# Nanobody substitutions against a Bacillota UPF0033 domain-containing protein

Target sequence: MEKVDVRGLSCPMPVIKTKKILDQGVKELLVIGTSSVSKENVSKLARSSGYQVTMKVDAKNEWEMELRK

Starting nanobody: QVQLVESGGALVQPGGSLRLSCAASGFLYSAAIDSWYRQAPGKEREWVAAISVSSGSTQYEDSVKGRFTISRDDARNTVYLQMNSLKPEDTAVYYCARGEFMKGDYHFYWGQGTQVTVSS

Folding the sequences together gives this model.
Amino acid sequence: MEKVDVRGLSCPMPVIKTKKILDQGVKELLVIGTSSVSKENVSKLARSSGYQVTMKVDAKNEWEMELRK
Amino acid sequence: QVQLVESGGALVQPGGSLRLSCAASGFLYSAAIDSWYRQAPGKEREWVAAISVSSGSTQYEDSVKGRFTISRDDARNTVYLQMNSLKPEDTAVYYCARGEFMKGDYHFYWGQGTQVTVSS
Repeated sequence: MEKVDVRGLSCPMPVIKTKKILDQGVKELLVIGTSSVSKENVSKLARSSGYQVTMKVDAKNEWEMELRK
Repeated sequence: QVQLVESGGALVQPGGSLRLSCAASGFLYSAAIDSWYRQAPGKEREWVAAISVSSGSTQYEDSVKGRFTISRDDARNTVYLQMNSLKPEDTAVYYCARGEFMKGDYHFYWGQGTQVTVSS
């Protein structure tokens, strides 16, 4: 499964990096981050791009989001 | 509907400067990211710079850091790209783009593009 790590990145880079990969049309992606704001924005981006969003890890300062279409 | 209109593309010599403008109109959200992309002949469109509409935070692709500056005029809802020390490899069609983070949704818009050519 392809991965993108957006930990330690400030707005707007989590969305910019994730969008770059989603625009390639991948079937599956794991996104790794820490910020609750980036979690919300990445999930909005993913759902509007036709992906199902599943949280593999959803802790206060650590999240992993699996995107599947 | 949201419209983005770029302007300012031109032919310039290496080492020159150019400022691109992108005027946004329509129903607009403050929870948004404005950005510039470019597409050189025979290449895929690539991200260049971005600015958060609400916070003003900026980020740049590595090859343009220190040469390009993204900024906004909030009153006119216009985003700019100031390009200094231009190189032939900066030759591309430049597109502005806006990603809006609505409640429960995300919408992404492109402008039409403006040509920048860096050549002697």

The site on this UPF0033 domain-containing protein consists of loop residues C11 and P12 and helical residues M13, V15, I16, K19, N41, K44, L45 and S48. All structures and binding changes here are computational predictions, not experimental observations. Numbering is sequential along each chain, without an antibody scheme, and every substitution is in the nanobody. The starting design serves as the current lead until a variant outranks it.

## Step 1: Y106T

In CDR3, Y106 lies against target K44, L45 and S48, with a backbone hydrogen bond to S48. Threonine reduces predicted binding. The variant has no reliable pose, but the short side chain probably cannot cover the same surface.

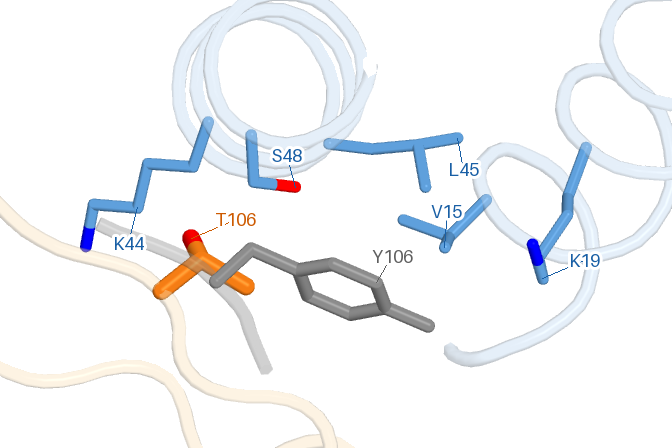
Y106T beside target K44, L45 and S48, with the old side chain gray, the new one orange and target residues blue. Dashes in these pictures mark polar contacts in a single prediction; the text counts only contacts that most of the models share.

## Step 2: M102D+F108T

The M102 backbone hydrogen-bonds to target K44, and F108, also in CDR3, rests on target K19. Predicted binding is reduced. The new contacts are uncertain, and neither substitution can be blamed alone.

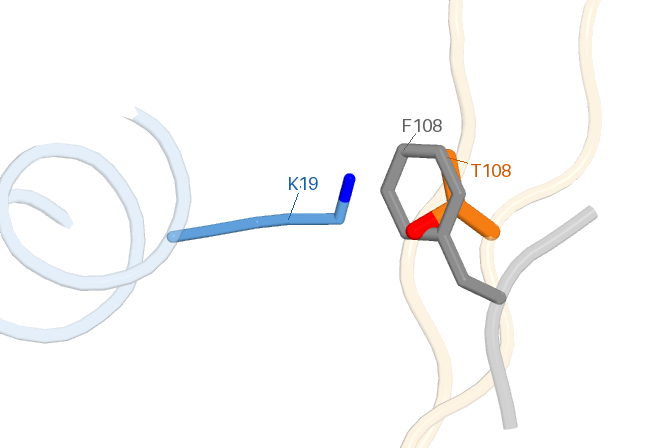
F108T next to target K19.

## Step 3: I33M+S57V+M102Y

I33 in CDR1 touches target P12 and V15, S57 in CDR2 hydrogen-bonds to the target C11 backbone, and M102 bonds to target K44. The combination reduces predicted binding. No dependable pose emerges to show why.

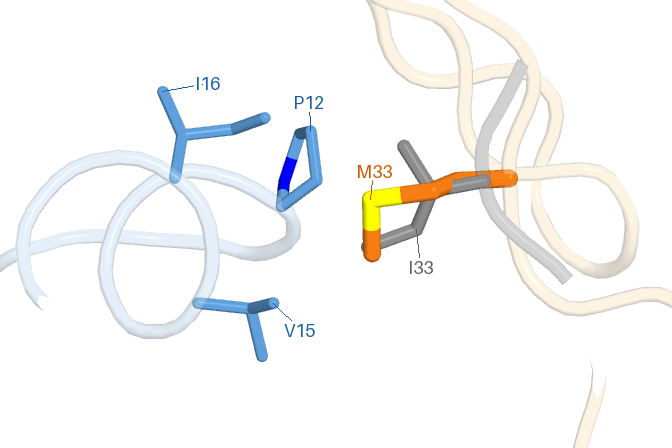
I33M laid onto the lead's pose, near target P12, V15 and I16.

## Step 4: F108E

Glutamate replaces the phenylalanine resting on target K19. Predicted binding improves, and this variant becomes the current lead. E108 keeps the packing and adds a salt bridge to K19, so pairing with the lysine's positive charge likely explains the gain.

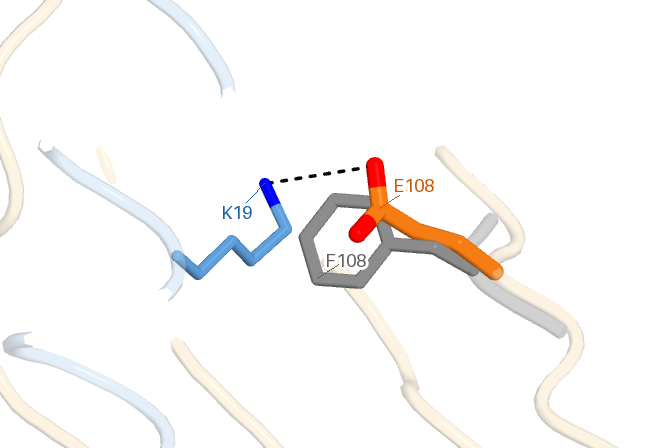
F108E next to target K19.

## Step 5: A31N

A31 in CDR1 has no steady target contact. With asparagine, predicted binding is essentially unchanged, and the lead stays. N31 only grazes target N41 and K44, apparently too lightly to matter.

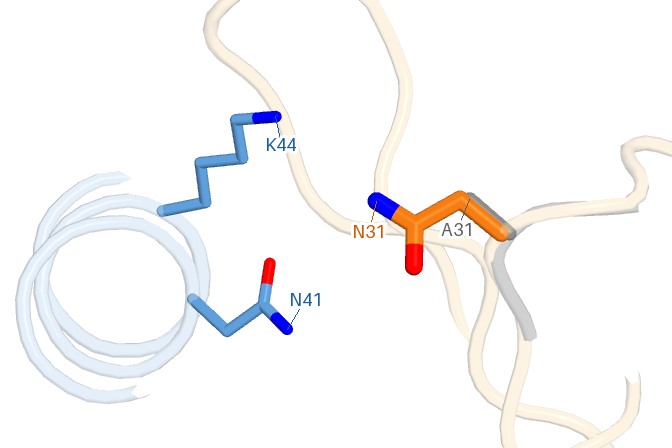
A31N near target N41 and K44.

## Step 6: S57L+Y106W

S57 bonds to the target C11 backbone, while Y106 covers target K44, L45 and S48. Predicted binding is sharply reduced. The variant cannot be placed with confidence; losing the serine hydroxyl or fitting the larger indole ring could each be costly.

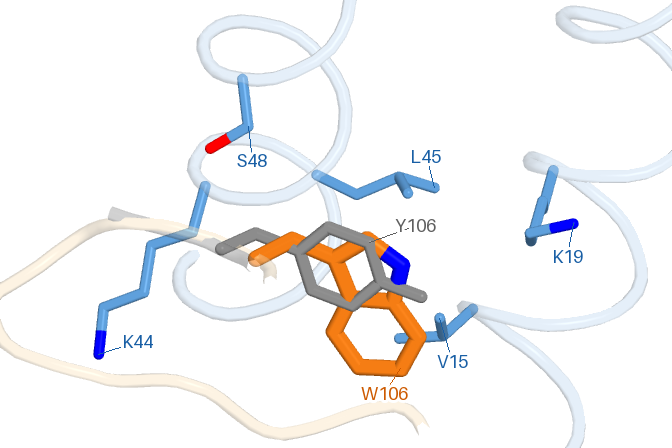
Y106W beside target K44, L45 and S48.

## Step 7: S52W+Q59H+Y106V

In CDR2, S52 brushes target C11 and Q59 lies against target P12 and M13; Y106 sits on the target helix bearing K44. Together the substitutions greatly reduce predicted binding and leave the pose unresolved. Losing the tyrosine may contribute, as in step 1, but its effect is not isolated.

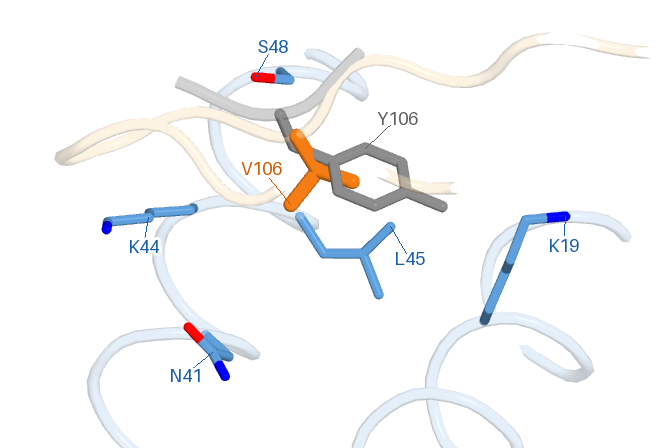
Y106V laid onto the lead's pose, near target K44, L45 and S48.

## Step 8: A50I+F101L

A50 in CDR2 contacts target I16, and F101 in CDR3 nestles against target V15, N41 and K44. A large reduction in predicted binding follows. Without a trustworthy pose, crowding at 50 and loss of the flat ring at 101 both remain possible causes.

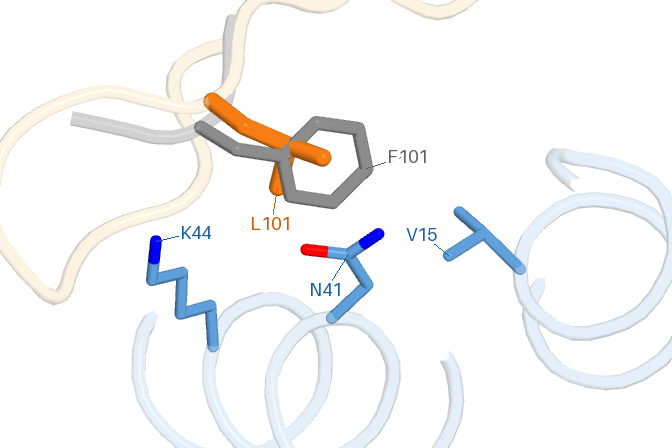
F101L among target V15, N41 and K44.

## Step 9: I33V

Valine trims one carbon from the isoleucine touching target P12 and V15. Predicted binding is reduced. V33 reaches P12 but no longer V15, suggesting that this small hydrophobic contact matters.

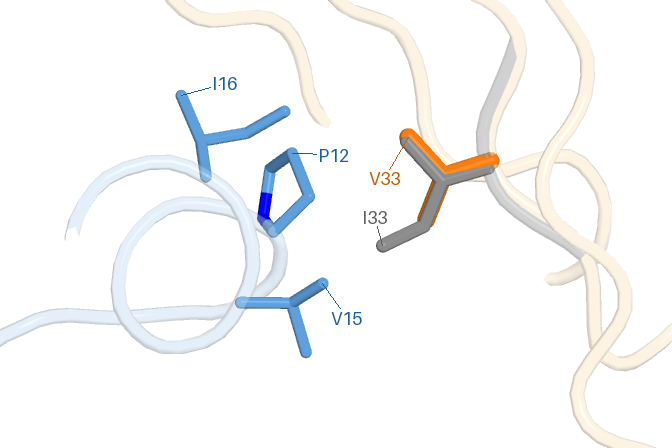
I33V near target P12, V15 and I16.

## Step 10: A31N+G99D+M102P

Neither A31 nor G99 in CDR3 steadily contacts the target, while the M102 backbone bonds to target K44. Predicted binding is improved, and all three substitutions enter the current lead.

D99 lies against target K19 and forms a salt bridge with it. N31 skims target N41 and K44, and P102 only brushes K44. The nanobody's F101 gains a backbone hydrogen bond to K44, while its D105 loses a hydrogen bond to target S48. The salt bridge and a proline-stiffened loop are plausible contributors, since A31N alone made little difference.

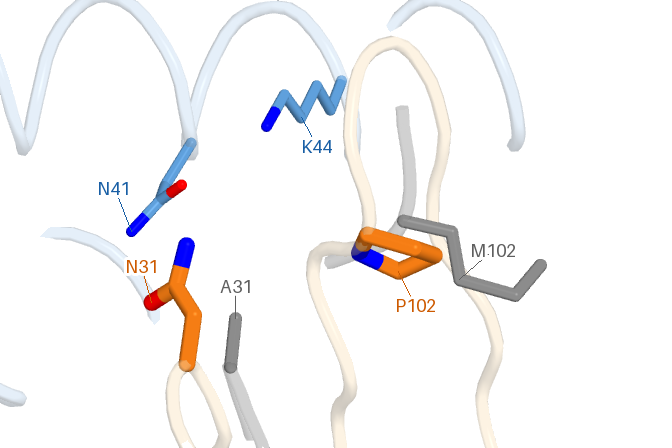
M102P and A31N near target N41 and K44.

## Step 11: Q59S+D99F

Q59 touches target P12 and M13, and D99 pairs with target K19. The two substitutions improve predicted binding and are carried forward. S59 keeps both contacts, while F99 gives up the salt bridge and spreads over target I16 and K19. With nanobody E108 already meeting the lysine's charge, nonpolar coverage may be worth more than a second acid, though S59 could also be responsible.

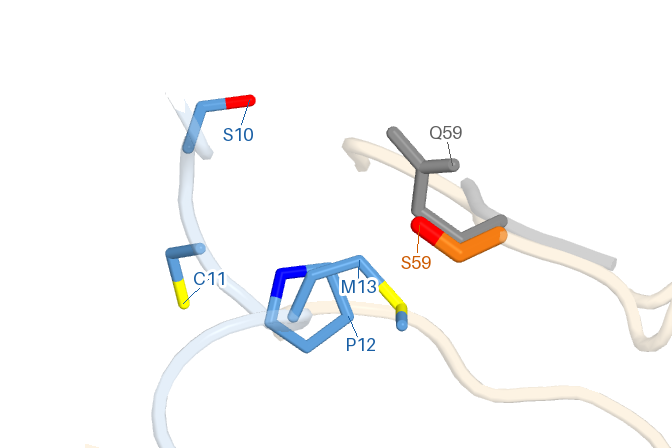
Q59S beside target S10, C11, P12 and M13.

## Step 12: F99D+Y106N+E108D

F99 covers target I16 and K19, Y106 covers target K44, L45 and S48, and E108 forms the K19 salt bridge. Predicted binding is strongly reduced. The pose is uncertain, but removing two rings and shortening the acid plausibly weakens several contacts at once.

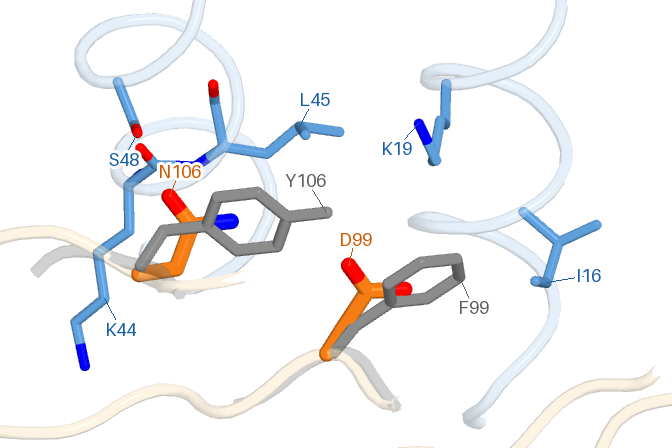
Y106N and F99D laid onto the lead's pose, near target I16, K19, K44, L45 and S48.

## Step 13: I51E+F101R

I51 in CDR2 has only a glancing contact with target P12; F101 sits against target V15, N41 and K44. These substitutions severely reduce predicted binding, and no clear pose results. Either new charge may be poorly accommodated where a hydrophobic side chain was.

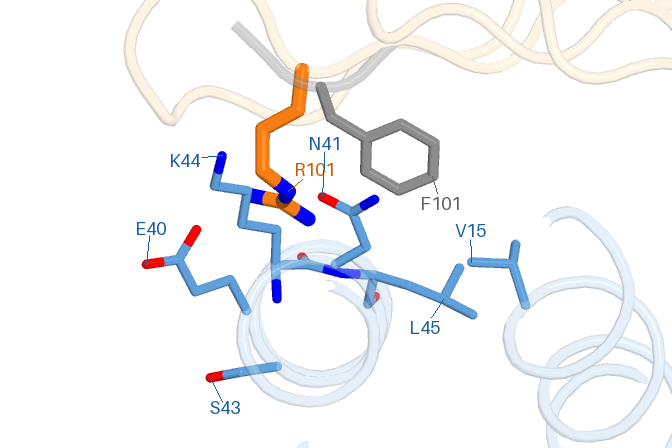
F101R laid onto the lead's pose, near target V15, N41 and K44.

## Step 14: S59D+F101Q

S59 meets target P12 and M13, and F101 meets target V15, N41 and K44. Predicted binding is much reduced. The new contacts are unknown, though an acid beside nonpolar residues and an amide in place of the ring could both hurt.

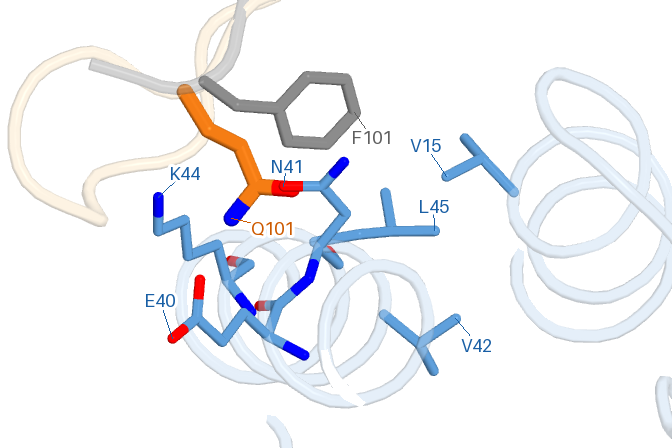
F101Q laid onto the lead's pose, near target V15, N41 and K44.

## Step 15: I33L

Leucine shifts the branch point of the side chain touching target P12 and V15. Predicted binding is reduced. L33 retains both contacts, while nanobody S59 loses target P12. These contacts do not clearly explain the result; isoleucine's shape may simply fit better.

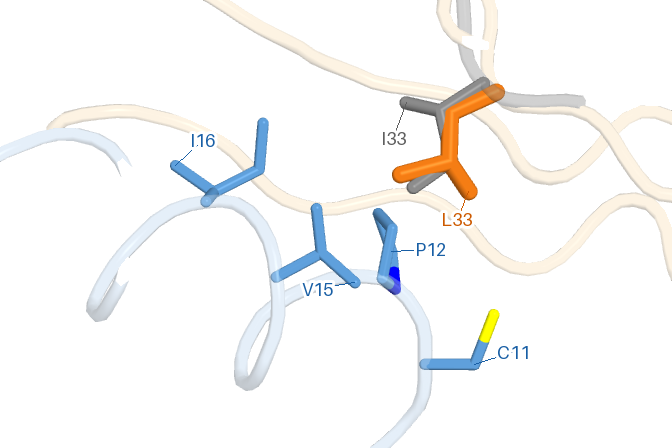
I33L near target C11, P12, V15 and I16.

## Step 16: F99L

Leucine replaces the ring spanning target I16 and K19. Predicted binding stays about the same, so the current lead keeps F99. L99 contacts only K19, and nanobody S59 loses target P12, suggesting that neither lost contact is essential.

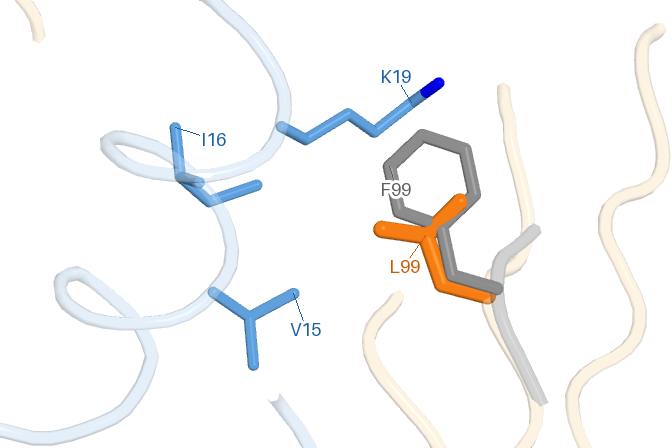
F99L beside target V15, I16 and K19.

## Step 17: F101E

F101 lies against target V15, N41 and K44, its backbone bonded to K44. Glutamate greatly reduces predicted binding. The nanobody adopts a different pose, with E101 against target P12, M13 and I16. The original spot seems to need a nonpolar ring despite the nearby lysine.

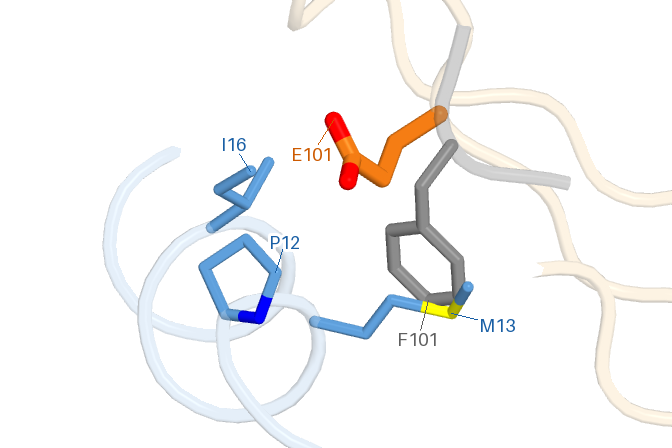
F101E near target P12, M13 and I16, with the lead laid onto the new pose.

## Step 18: N31Y+G104Y

N31 lightly touches target N41 and K44, and G104 in CDR3 just reaches K44. Predicted binding is effectively unchanged, and neither substitution is kept. Y31 packs against and hydrogen-bonds to N41, while Y104 finds no steady partner. Nanobody K103 gains a backbone hydrogen bond to target K44, and S59 loses target P12. The added contacts bring no evident net benefit.

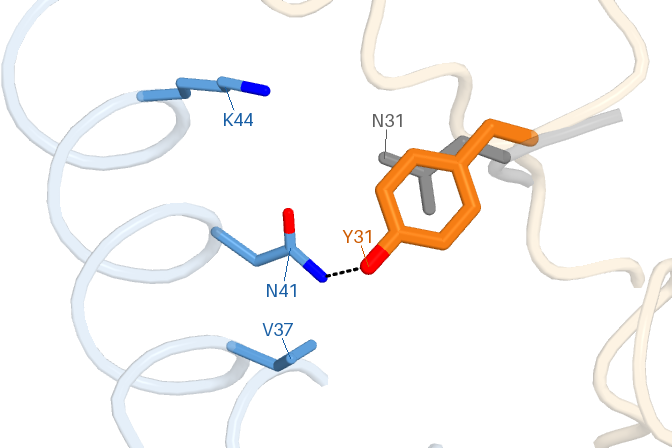
N31Y near target V37, N41 and K44.

## The resulting design

The best design is the lead from step 11, which carries A31N+Q59S+G99F+M102P+F108E relative to the start. Its predicted binding is greatly improved, and its interface is modelled with confidence.

Final nanobody: QVQLVESGGALVQPGGSLRLSCAASGFLYSNAIDSWYRQAPGKEREWVAAISVSSGSTSYEDSVKGRFTISRDDARNTVYLQMNSLKPEDTAVYYCARFEFPKGDYHEYWGQGTQVTVSS

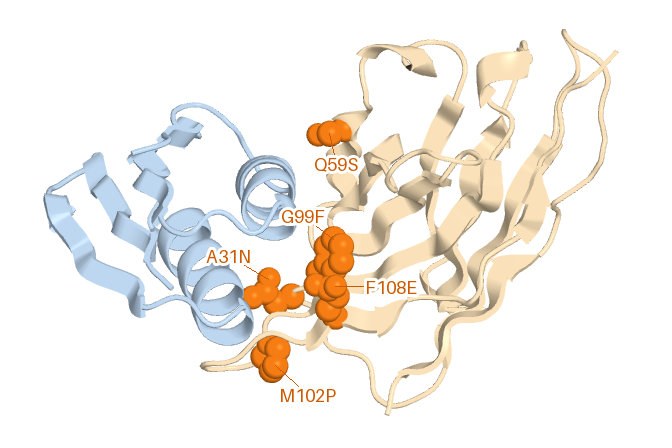
The final complex, with the target pale blue, the nanobody pale orange and side chains that differ from the start as orange spheres.

## What the target wants from a binder

The predictions favor two aromatic anchors in CDR3: F101 against target V15, N41 and K44, and Y106 against target K44, L45 and S48. Every variant replacing either has reduced predicted binding, although only F101E and Y106T test them alone. In the final model, the backbones of F101 and P102 also hydrogen-bond to K44.

Target K19 appears best served by glutamate at nanobody position 108, alongside a hydrophobic residue at 99, where phenylalanine and leucine perform similarly. The target's nonpolar P12, M13, V15 and I16 patch is covered by nanobody I33, framework W47, A50 and S59. Position 31 appears tolerant.

The predictions argue against valine or leucine at 33, glutamate at 101 and a small side chain at 106. Combined substitutions also cast doubt on other charged, polar or aliphatic residues at 101 and on tryptophan at 106. A nearby lysine is not reason enough for an acid: the same phenylalanine-to-glutamate substitution improves predicted binding at 108 and greatly reduces it at 101.